Designing a minibinder against a TPM domain-containing protein

The surface covered by this binder runs along a beta strand of the target and spreads onto neighboring helices and loops, mixing aromatic and aliphatic side chains with charged ones. The target is a TPM domain-containing protein from Bythopirellula goksoeyrii, possibly just one domain of it. All structures here come from modelling, and all effects on binding are predictions from those models, not measurements.

Target sequence: MKSMNSMSKEASDRITEAVSAAEYRTSAEIKVIVLSYCWTDIREKAESLFYKYELHETQDRNAVMILLVLVNHEFLVYGDKGIHEKVEEDFWSTVCSAMREKFQAGNLVDGLCTGVERVGDQLATYFPRAEDDVNEVTDEVVHED

Starting binder, 67 residues: DLIKILKEKIAIREEKMKKNPFFYVPNKKKKKDKKKEKEDAEEKREQKINRVYAMLKFILEKLEENQ

Computed backbone of the complex, before any changes:
Amino acid sequence: MKSMNSMSKEASDRITEAVSAAEYRTSAEIKVIVLSYCWTDIREKAESLFYKYELHETQDRNAVMILLVLVNHEFLVYGDKGIHEKVEEDFWSTVCSAMREKFQAGNLVDGLCTGVERVGDQLATYFPRAEDDVNEVTDEVVHED
Amino acid sequence: DLIKILKEKIAIREEKMKKNPFFYVPNKKKKKDKKKEKEDAEEKREQKINRVYAMLKFILEKLEENQ
Repeated sequence: MKSMNSMSKEASDRITEAVSAAEYRTSAEIKVIVLSYCWTDIREKAESLFYKYELHETQDRNAVMILLVLVNHEFLVYGDKGIHEKVEEDFWSTVCSAMREKFQAGNLVDGLCTGVERVGDQLATYFPRAEDDVNEVTDEVVHED
Repeated sequence: DLIKILKEKIAIREEKMKKNPFFYVPNKKKKKDKKKEKEDAEEKREQKINRVYAMLKFILEKLEENQ
């Protein structure tokens, strides 16, 4: 049964490690947020969370949020305008399709890690890491009920 | 027993969700393609049903906490 209300600590640690590895290569921020439920339009929720976690406040407008809603079985990859302007039009759907394959196999952690790694590759290409600026946003996965 | 009925309804929906366990929502809406809009309408309907399902699971959890 993969429709749990929350993720284990081991799963969260794996995702945090993937985020840290990706952010090591880029000046951009990647945030993974896992919710149990969402009663409203997930896109509206994602915009609210983007503001709440100050992801819109990067200098290059290049933060990316990955939002998973466990019980709703919904997810969204939300990129700020700076990264949207640089990636190819089908990049987001390609990332989401790869994540969805893992989710369909029951591998939630692998799906989130796949999304982080693919987004990280693009961020590293367009916003390579400056050696002195790696801690704008905490890498930890956010769990909200 | 209401809790038993809710569990049965939830199990039925969960079985259907195994075939399409997760829906992604595009980051940005494109206003252009009518064919893609019609294909997306069924996914939007399924997403709304999953939202109702999530509400029912939340209610069930609260009912079981009171027992």

The binder has two helices joined by a long loop. In the starting model, the loop lies along target H73 to V77, with binder F22 among target L68, F75, F103 and L108. The second helix crosses target Y37, W39 and V71. Each candidate makes a few swaps in the parent, the best design so far, and is compared with it. Swaps always refer to the binder.

1. F22W/F23T ranks worse than the starting design. In the parent, F22 fills a largely hydrophobic pocket on the target, and the backbone of F23 hydrogen-bonds to that of target H73 and F75. The swaps enlarge one aromatic side chain and replace the other with a small, branched one. The model cannot place this candidate reliably, so there are no new contacts to explain the result.

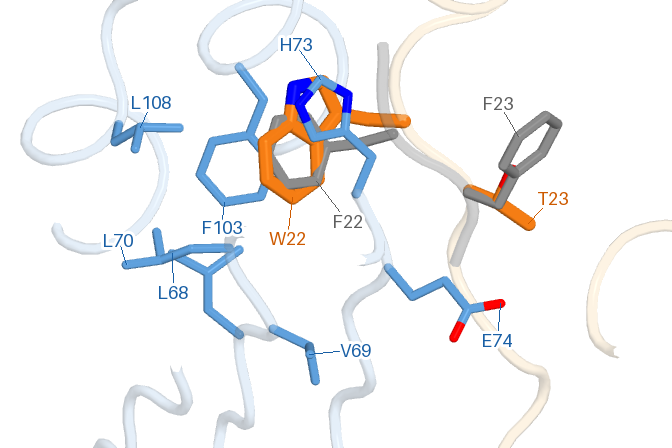
F22W/F23T near target L68, H73, F103 and L108, with old side chains in gray, new ones in orange and target residues in blue. The close-ups each come from a single predicted structure, whose polar contacts are dashed; a bond that most other predictions lack is treated as absent in the text.

2. F22W/F23T/N27A is predicted to destabilize the complex. The additional swap removes a loop asparagine that hydrogen-bonds to the backbone of target V77 and rests against target H84. The binder's position is again uncertain, leaving the effect of each swap unresolved. The starting design remains the parent.

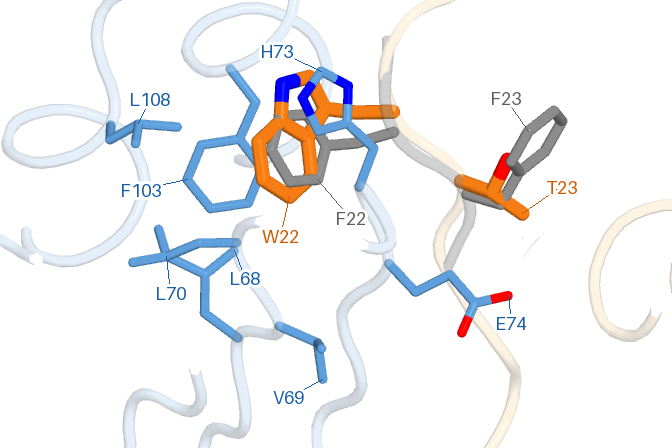
The F22W/F23T swaps of this candidate beside target L68, H73, E74 and F103.

3. F23T/E43L/Q47M ranks far better and becomes the parent. T23 keeps the backbone hydrogen bonds to target H73 and F75, so these need no aromatic ring, and threonine suits an extended, strand-like backbone. On the second helix, M47 lies against target D41 as well as E74, which Q47 already touched. L43 only grazes the target, as E43 did. Elsewhere, binder D40 and K29 gain salt bridges to target R43 and E89, respectively, while binder P26 and N50 lose hydrogen bonds. Shedding the acid at binder position 43 may ease the approach to the acidic target D41 and E74, but no swap is tested alone.

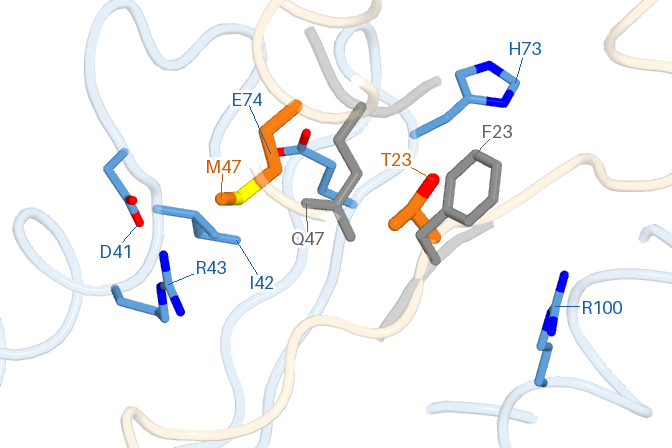
F23T and Q47M with target D41, R43, H73 and E74.

4. F22W/Y24P/L56Y is predicted to stabilize the complex, and all three swaps carry forward. W22 sets a larger ring against the same target residues as F22 (L68, H73, E74, F75, F103 and L108) and keeps the backbone hydrogen bond to target R100. P24 still touches target F75 and C96 and adds R100, while Y56 makes no lasting contact. The binder's K29 salt bridge disappears. A fuller pocket and a stiffer loop are plausible benefits. W22 and T23 now coexist in a better design, so the first two results probably depended on the surrounding sequence.

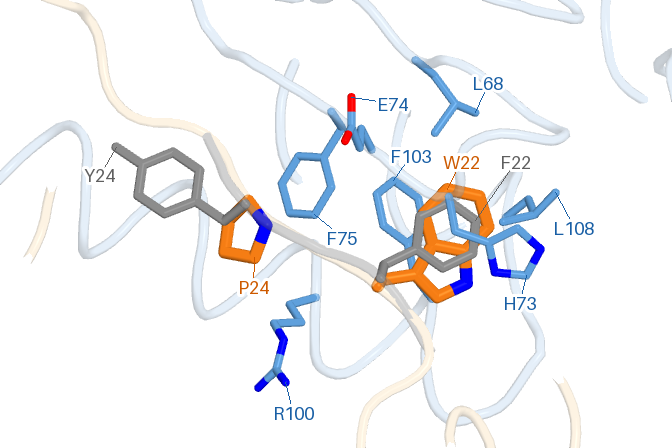
F22W/Y24P among target L68, F75, R100, F103 and L108.

5. With K19F/D40K/R51G, the design ranks far worse. F19 lacks the backbone hydrogen bond that K19 makes to target Q104. K40 gives up the salt bridge to target R43 and puts a positive charge where a negative one was paired. R51 lies against target W39 and T40, whereas glycine only skims that loop and tends to weaken a helix. Binder A54 also loses touch with target V71 and N72. Any of these losses could contribute.

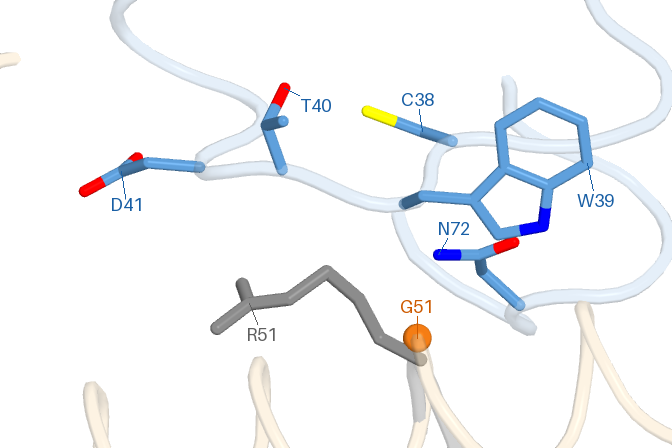
R51G next to target C38, W39, T40 and N72.

6. P26E/D40K/M55V is predicted to destabilize the complex greatly, and no dependable binding position emerges. In the parent, P26 just brushes target R43 and L76, D40 pairs with target R43, and M55 rests on target W39. Charge reversal at position 40 recurs and is a reasonable suspect, though losing the proline's rigidity or the methionine's reach could also matter.

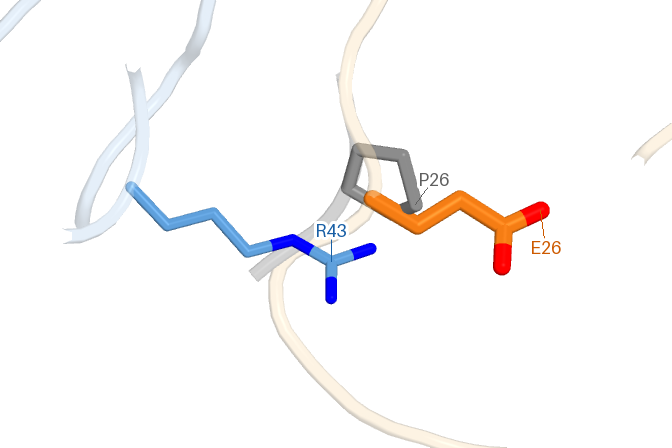
P26E beside target R43.

7. N50Q/E61F/E65P ranks worse. N50 sits against target N72 and E74 and hydrogen-bonds to E74; the longer glutamine bonds to the backbone of N72 instead. Binder M47 loses its contact with target E74 too. F61 exchanges hydrogen bonds to target N5 and Y37 for packing on target K2 and M4, near a chain end that may be too mobile to offer much. P65 has no stable contact but could fray the end of the helix.

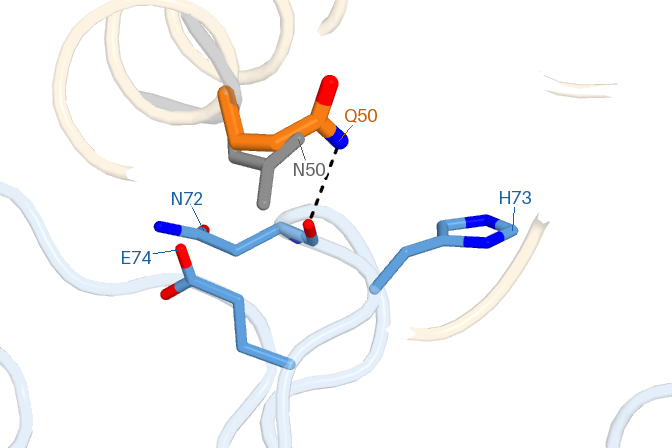
N50Q with target N72, H73 and E74.

8. N27A/D40E ranks better and is adopted as the parent. Alanine gives up the asparagine's hydrogen bonds to target H84 and the V77 backbone, but stays against target Y78. E40 preserves the salt bridge to target R43. Glutamate favors a helix more than aspartate does, and its extra length may make the pairing easier. The contacts alone do not explain the gain, but they suggest that the hydrogen bonds at position 27 are dispensable, perhaps because they scarcely repay the cost of displacing water.

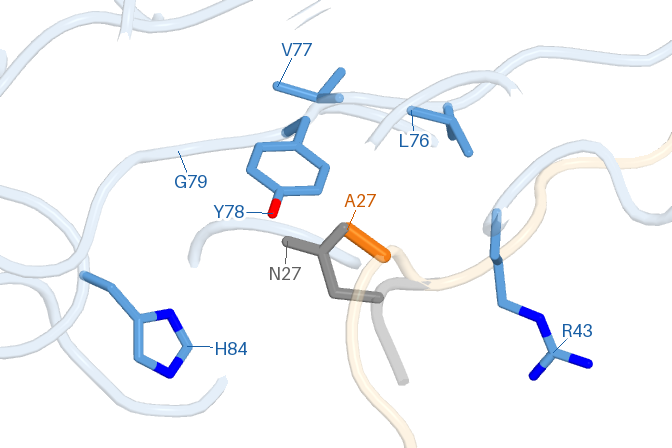
N27A near target V77, Y78, G79 and H84.

9. The model predicts that K44H/R51K/Y53W destabilizes the complex. H44 loses a marginal contact with target R43, and W53 reaches target V71 no better than the tyrosine did. K51 still lies against target W39 and T40 and even adds a hydrogen bond to the T40 backbone, although binder M47 leaves target D41. Arginine's flat guanidinium group may suit a tryptophan surface better than lysine's amine, but the contacts give no clear cause.

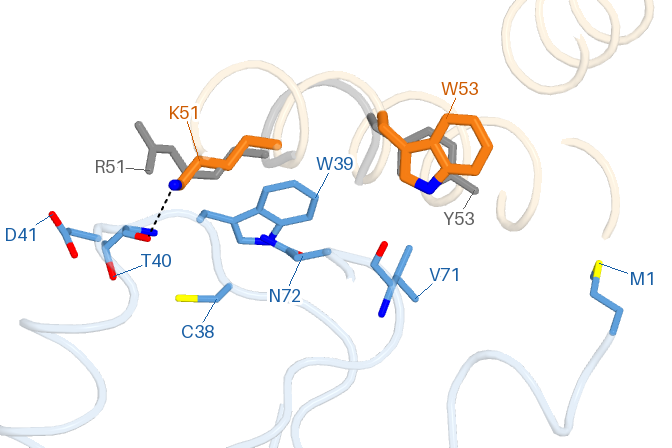
R51K and Y53W with target W39, T40, V71 and N72.

10. K28N/A54K ranks far worse, and the model settles on no trustworthy arrangement. K28 is peripheral in the parent, only glancing off target Y78 and G79. A54, however, nestles against target W39, V71 and N72. A long, charged lysine would probably crowd that space, making it the likelier cause.

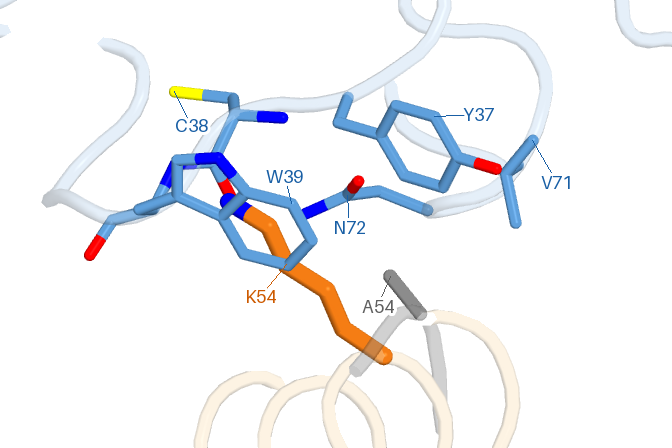
A54K, laid onto the parent's pose, among target Y37, W39, V71 and N72.

11. For P21S/M55Q/F58D, the prediction is a large destabilization, with the binder's placement left in doubt. In the parent, P21 touches target Q104 and hydrogen-bonds through its backbone to target H73. M55 covers target W39, and F58 lies against both Y37 and W39. Serine would loosen the loop, while glutamine and aspartate would present polar groups to aromatic rings that likely prefer nonpolar partners.

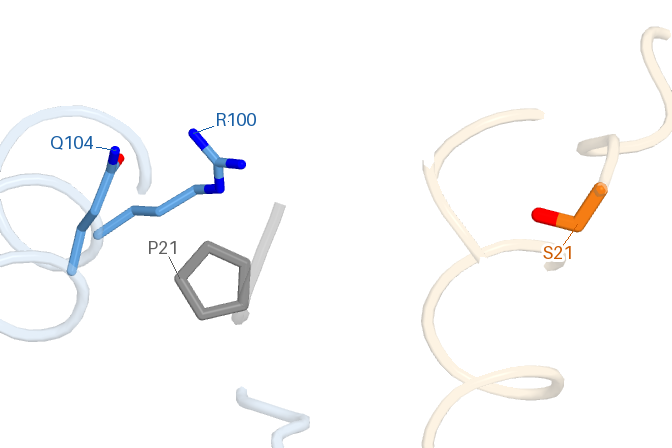
P21S, superimposed on the parent's pose, near target R100 and Q104.

12. R45K/F58Y ranks about level with the parent, which is kept. Neither residue at position 45 engages the target steadily. Y58 lies against target Y37 and W39 just as phenylalanine does, suggesting that the ring supplies the useful contact and the hydroxyl is simply tolerated.

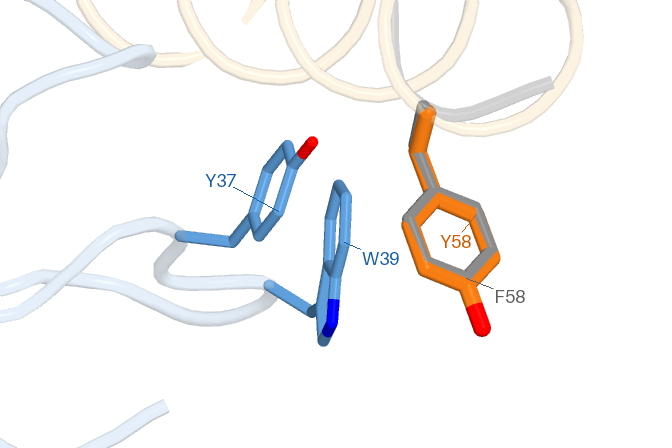
F58Y against target Y37 and W39.

13. D1S/D33T leaves the predicted stability essentially unchanged. Both positions lie in binder loops with no persistent target contact before or after, which probably explains why removing their charges matters so little. The swaps are not retained.

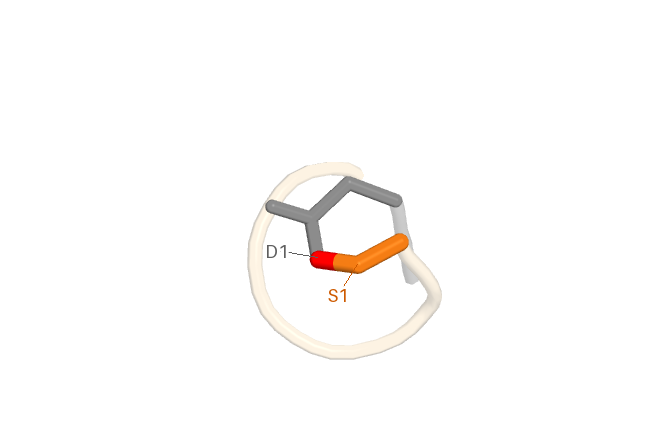
D1S, with no target residue close enough to be drawn.

14. A27N/M55K ranks worse. Restoring the asparagine recovers the hydrogen bond to the backbone of target V77 and keeps the contact with target Y78. K55 still reaches target W39, but brings a charge where methionine offered a nonpolar surface. The result agrees with candidate 8 on the limited value of that hydrogen bond, although the lysine could account for the whole decline.

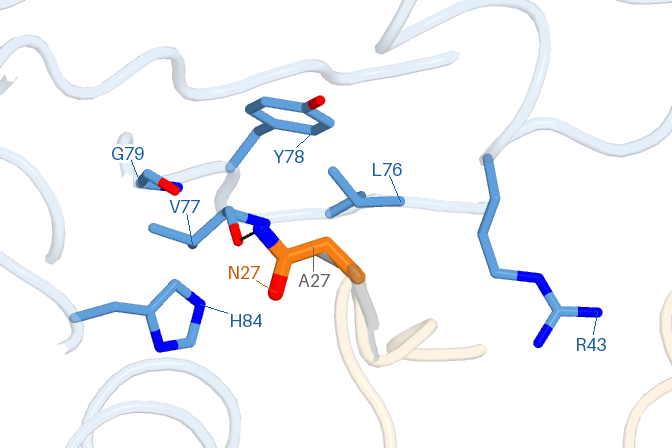
A27N beside target L76, V77, Y78 and H84.

15. N20Q/V25L/M55V is predicted to destabilize the complex considerably. Q20 loses only a faint contact with target R100. L25 still touches target I42 and R43, but lacks valine's backbone hydrogen bond to target F75, perhaps because leucine favors an extended backbone less than beta-branched valine does. V55 stays on target W39, yet binder A54 comes away from target V71 and N72, and binder M47 from target E74. Both the loop and the helix thus appear less well seated.

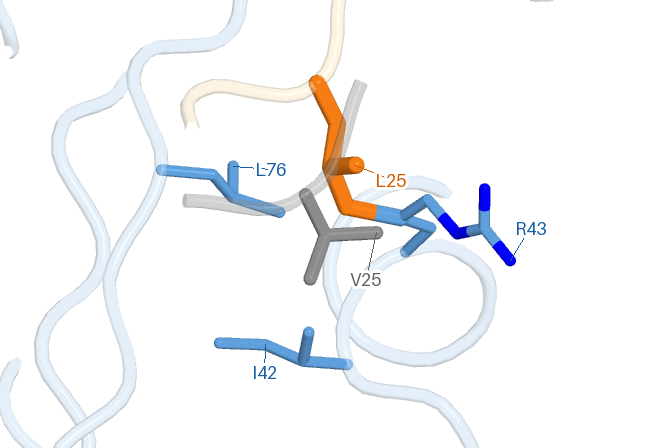
V25L near target I42, R43 and L76, with the old binder laid onto the new pose.

16. K28E/R45K/I59M ranks much the same as the parent and is set aside. E28 replaces slight contacts with target Y78 and G79 by a hydrogen bond to target H84, while positions 45 and 59 stay off the interface. A polar contact at the rim competes with water, which may be why it brings no clear benefit.

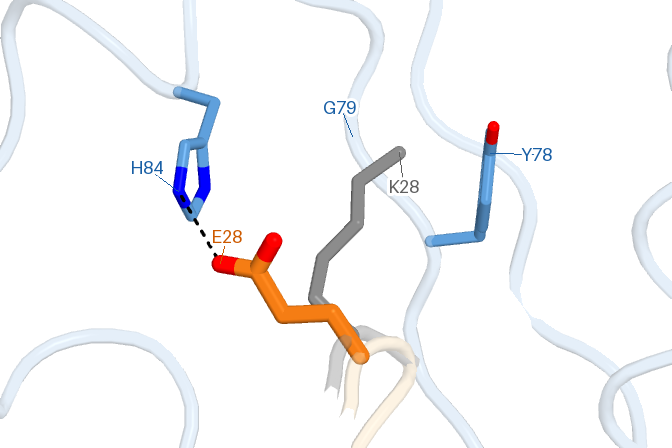
K28E with target Y78, G79 and H84.

17. T23F/N50M/A54Y ranks worse. F23 keeps the backbone pairing with target H73 and F75, but M50 loses the asparagine's contacts with target N72 and E74. Y54 leaves target W39, remains on V71 and N72, and hydrogen-bonds to H73. The binder shifts: its N20 gains hydrogen bonds to the backbone of target F103 and Q104, while its M17, P21 and V25 each lose packing. As with candidate 10, a large side chain at position 54 may not fit the original arrangement.

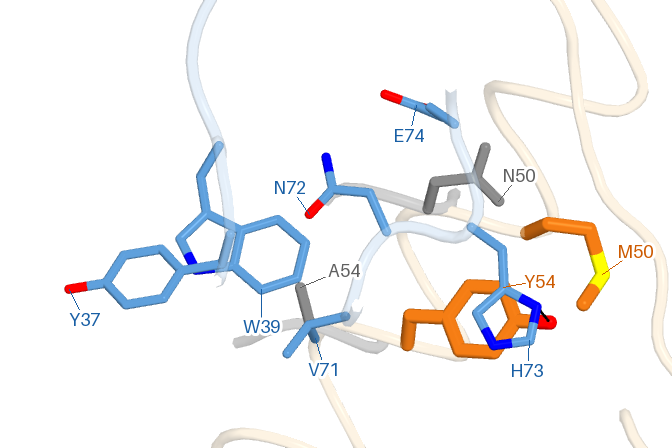
A54Y and N50M among target W39, V71, N72, H73 and E74.

18. K28R/E40K/K57D is predicted to be strongly destabilizing, and the model finds no reliable way to seat it. K28R is a conservative swap at the rim. E40K removes the acidic partner of target R43, and K57D replaces a long side chain resting on target V71 with a short acid. Every candidate with lysine at position 40 has ranked far worse, which points to charge repulsion, though always in the company of other swaps.

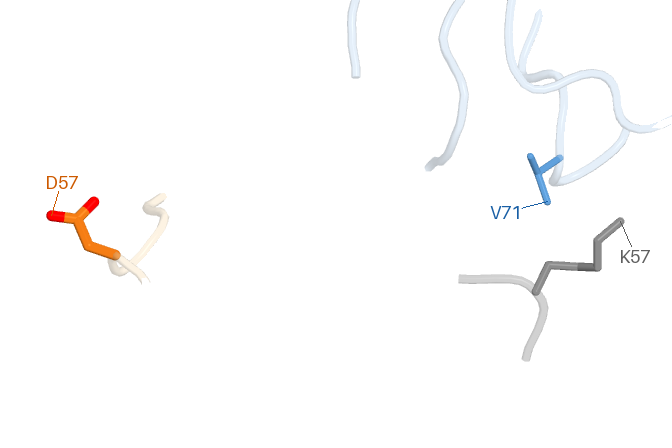
K57D, laid onto the parent's pose, next to target V71.

19. K28E/E64L makes no appreciable difference to the ranking, so the parent stays. This time E28 only brushes target R43 and H84, and position 64 has no steady partner as either glutamate or leucine. Together with candidate 16, this suggests that the charge at position 28 matters little.

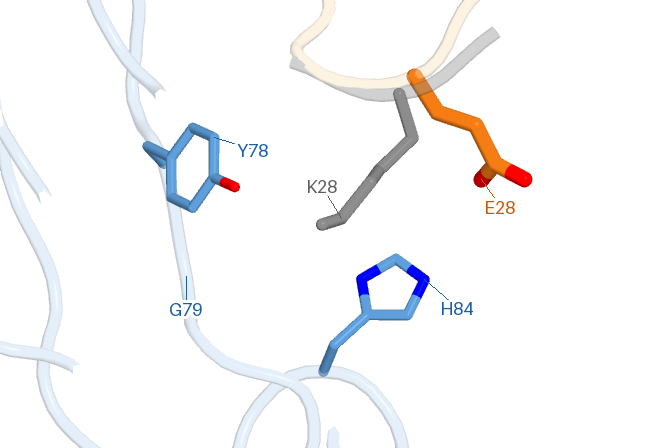
K28E near target Y78, G79 and H84.

The best design overall is candidate 8, which carries F22W/F23T/Y24P/N27A/D40E/E43L/Q47M/L56Y. It ranks far better than the starting design, and its interface is predicted with confidence.

Final binder: DLIKILKEKIAIREEKMKKNPWTPVPAKKKKKDKKKEKEEAELKREMKINRVYAMYKFILEKLEENQ

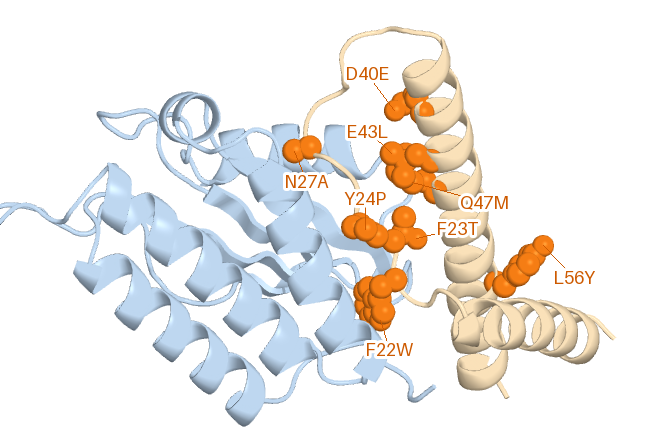
The whole final complex, with the target in pale blue, the binder in pale orange and side chains that differ from the start as orange spheres.

The predictions favor a binder that holds this target with both a loop and a helix, although the role of each side chain is inferred from combined swaps. In the loop, they favor a large aromatic at binder position 22 for the pocket of target L68, F75, F103 and L108. Around it, P21, T23 and V25 make backbone hydrogen bonds to the strand at target H73 and F75, and P24 packs against target F75, C96 and R100. Alanine suffices at position 27.

On the helix, they favor an acid at binder position 40 for target R43, methionine at 47 against target D41 and E74, and asparagine at 50 for target N72 and E74. Target W39 and Y37 are best covered by R51, a small A54, a nonpolar M55 and phenylalanine or tyrosine at 58, with binder K57 resting on target V71 and binder E61 hydrogen-bonding to target Y37. The predictions argue against a positive charge at 40, bulk at 54, glycine at 51, short or polar replacements at 55, an acid at 58, and changes that break the backbone pairing at 25. The swaps tried at binder positions 1, 33, 45, 59 and 64, and charge reversal at 28, offer little either way.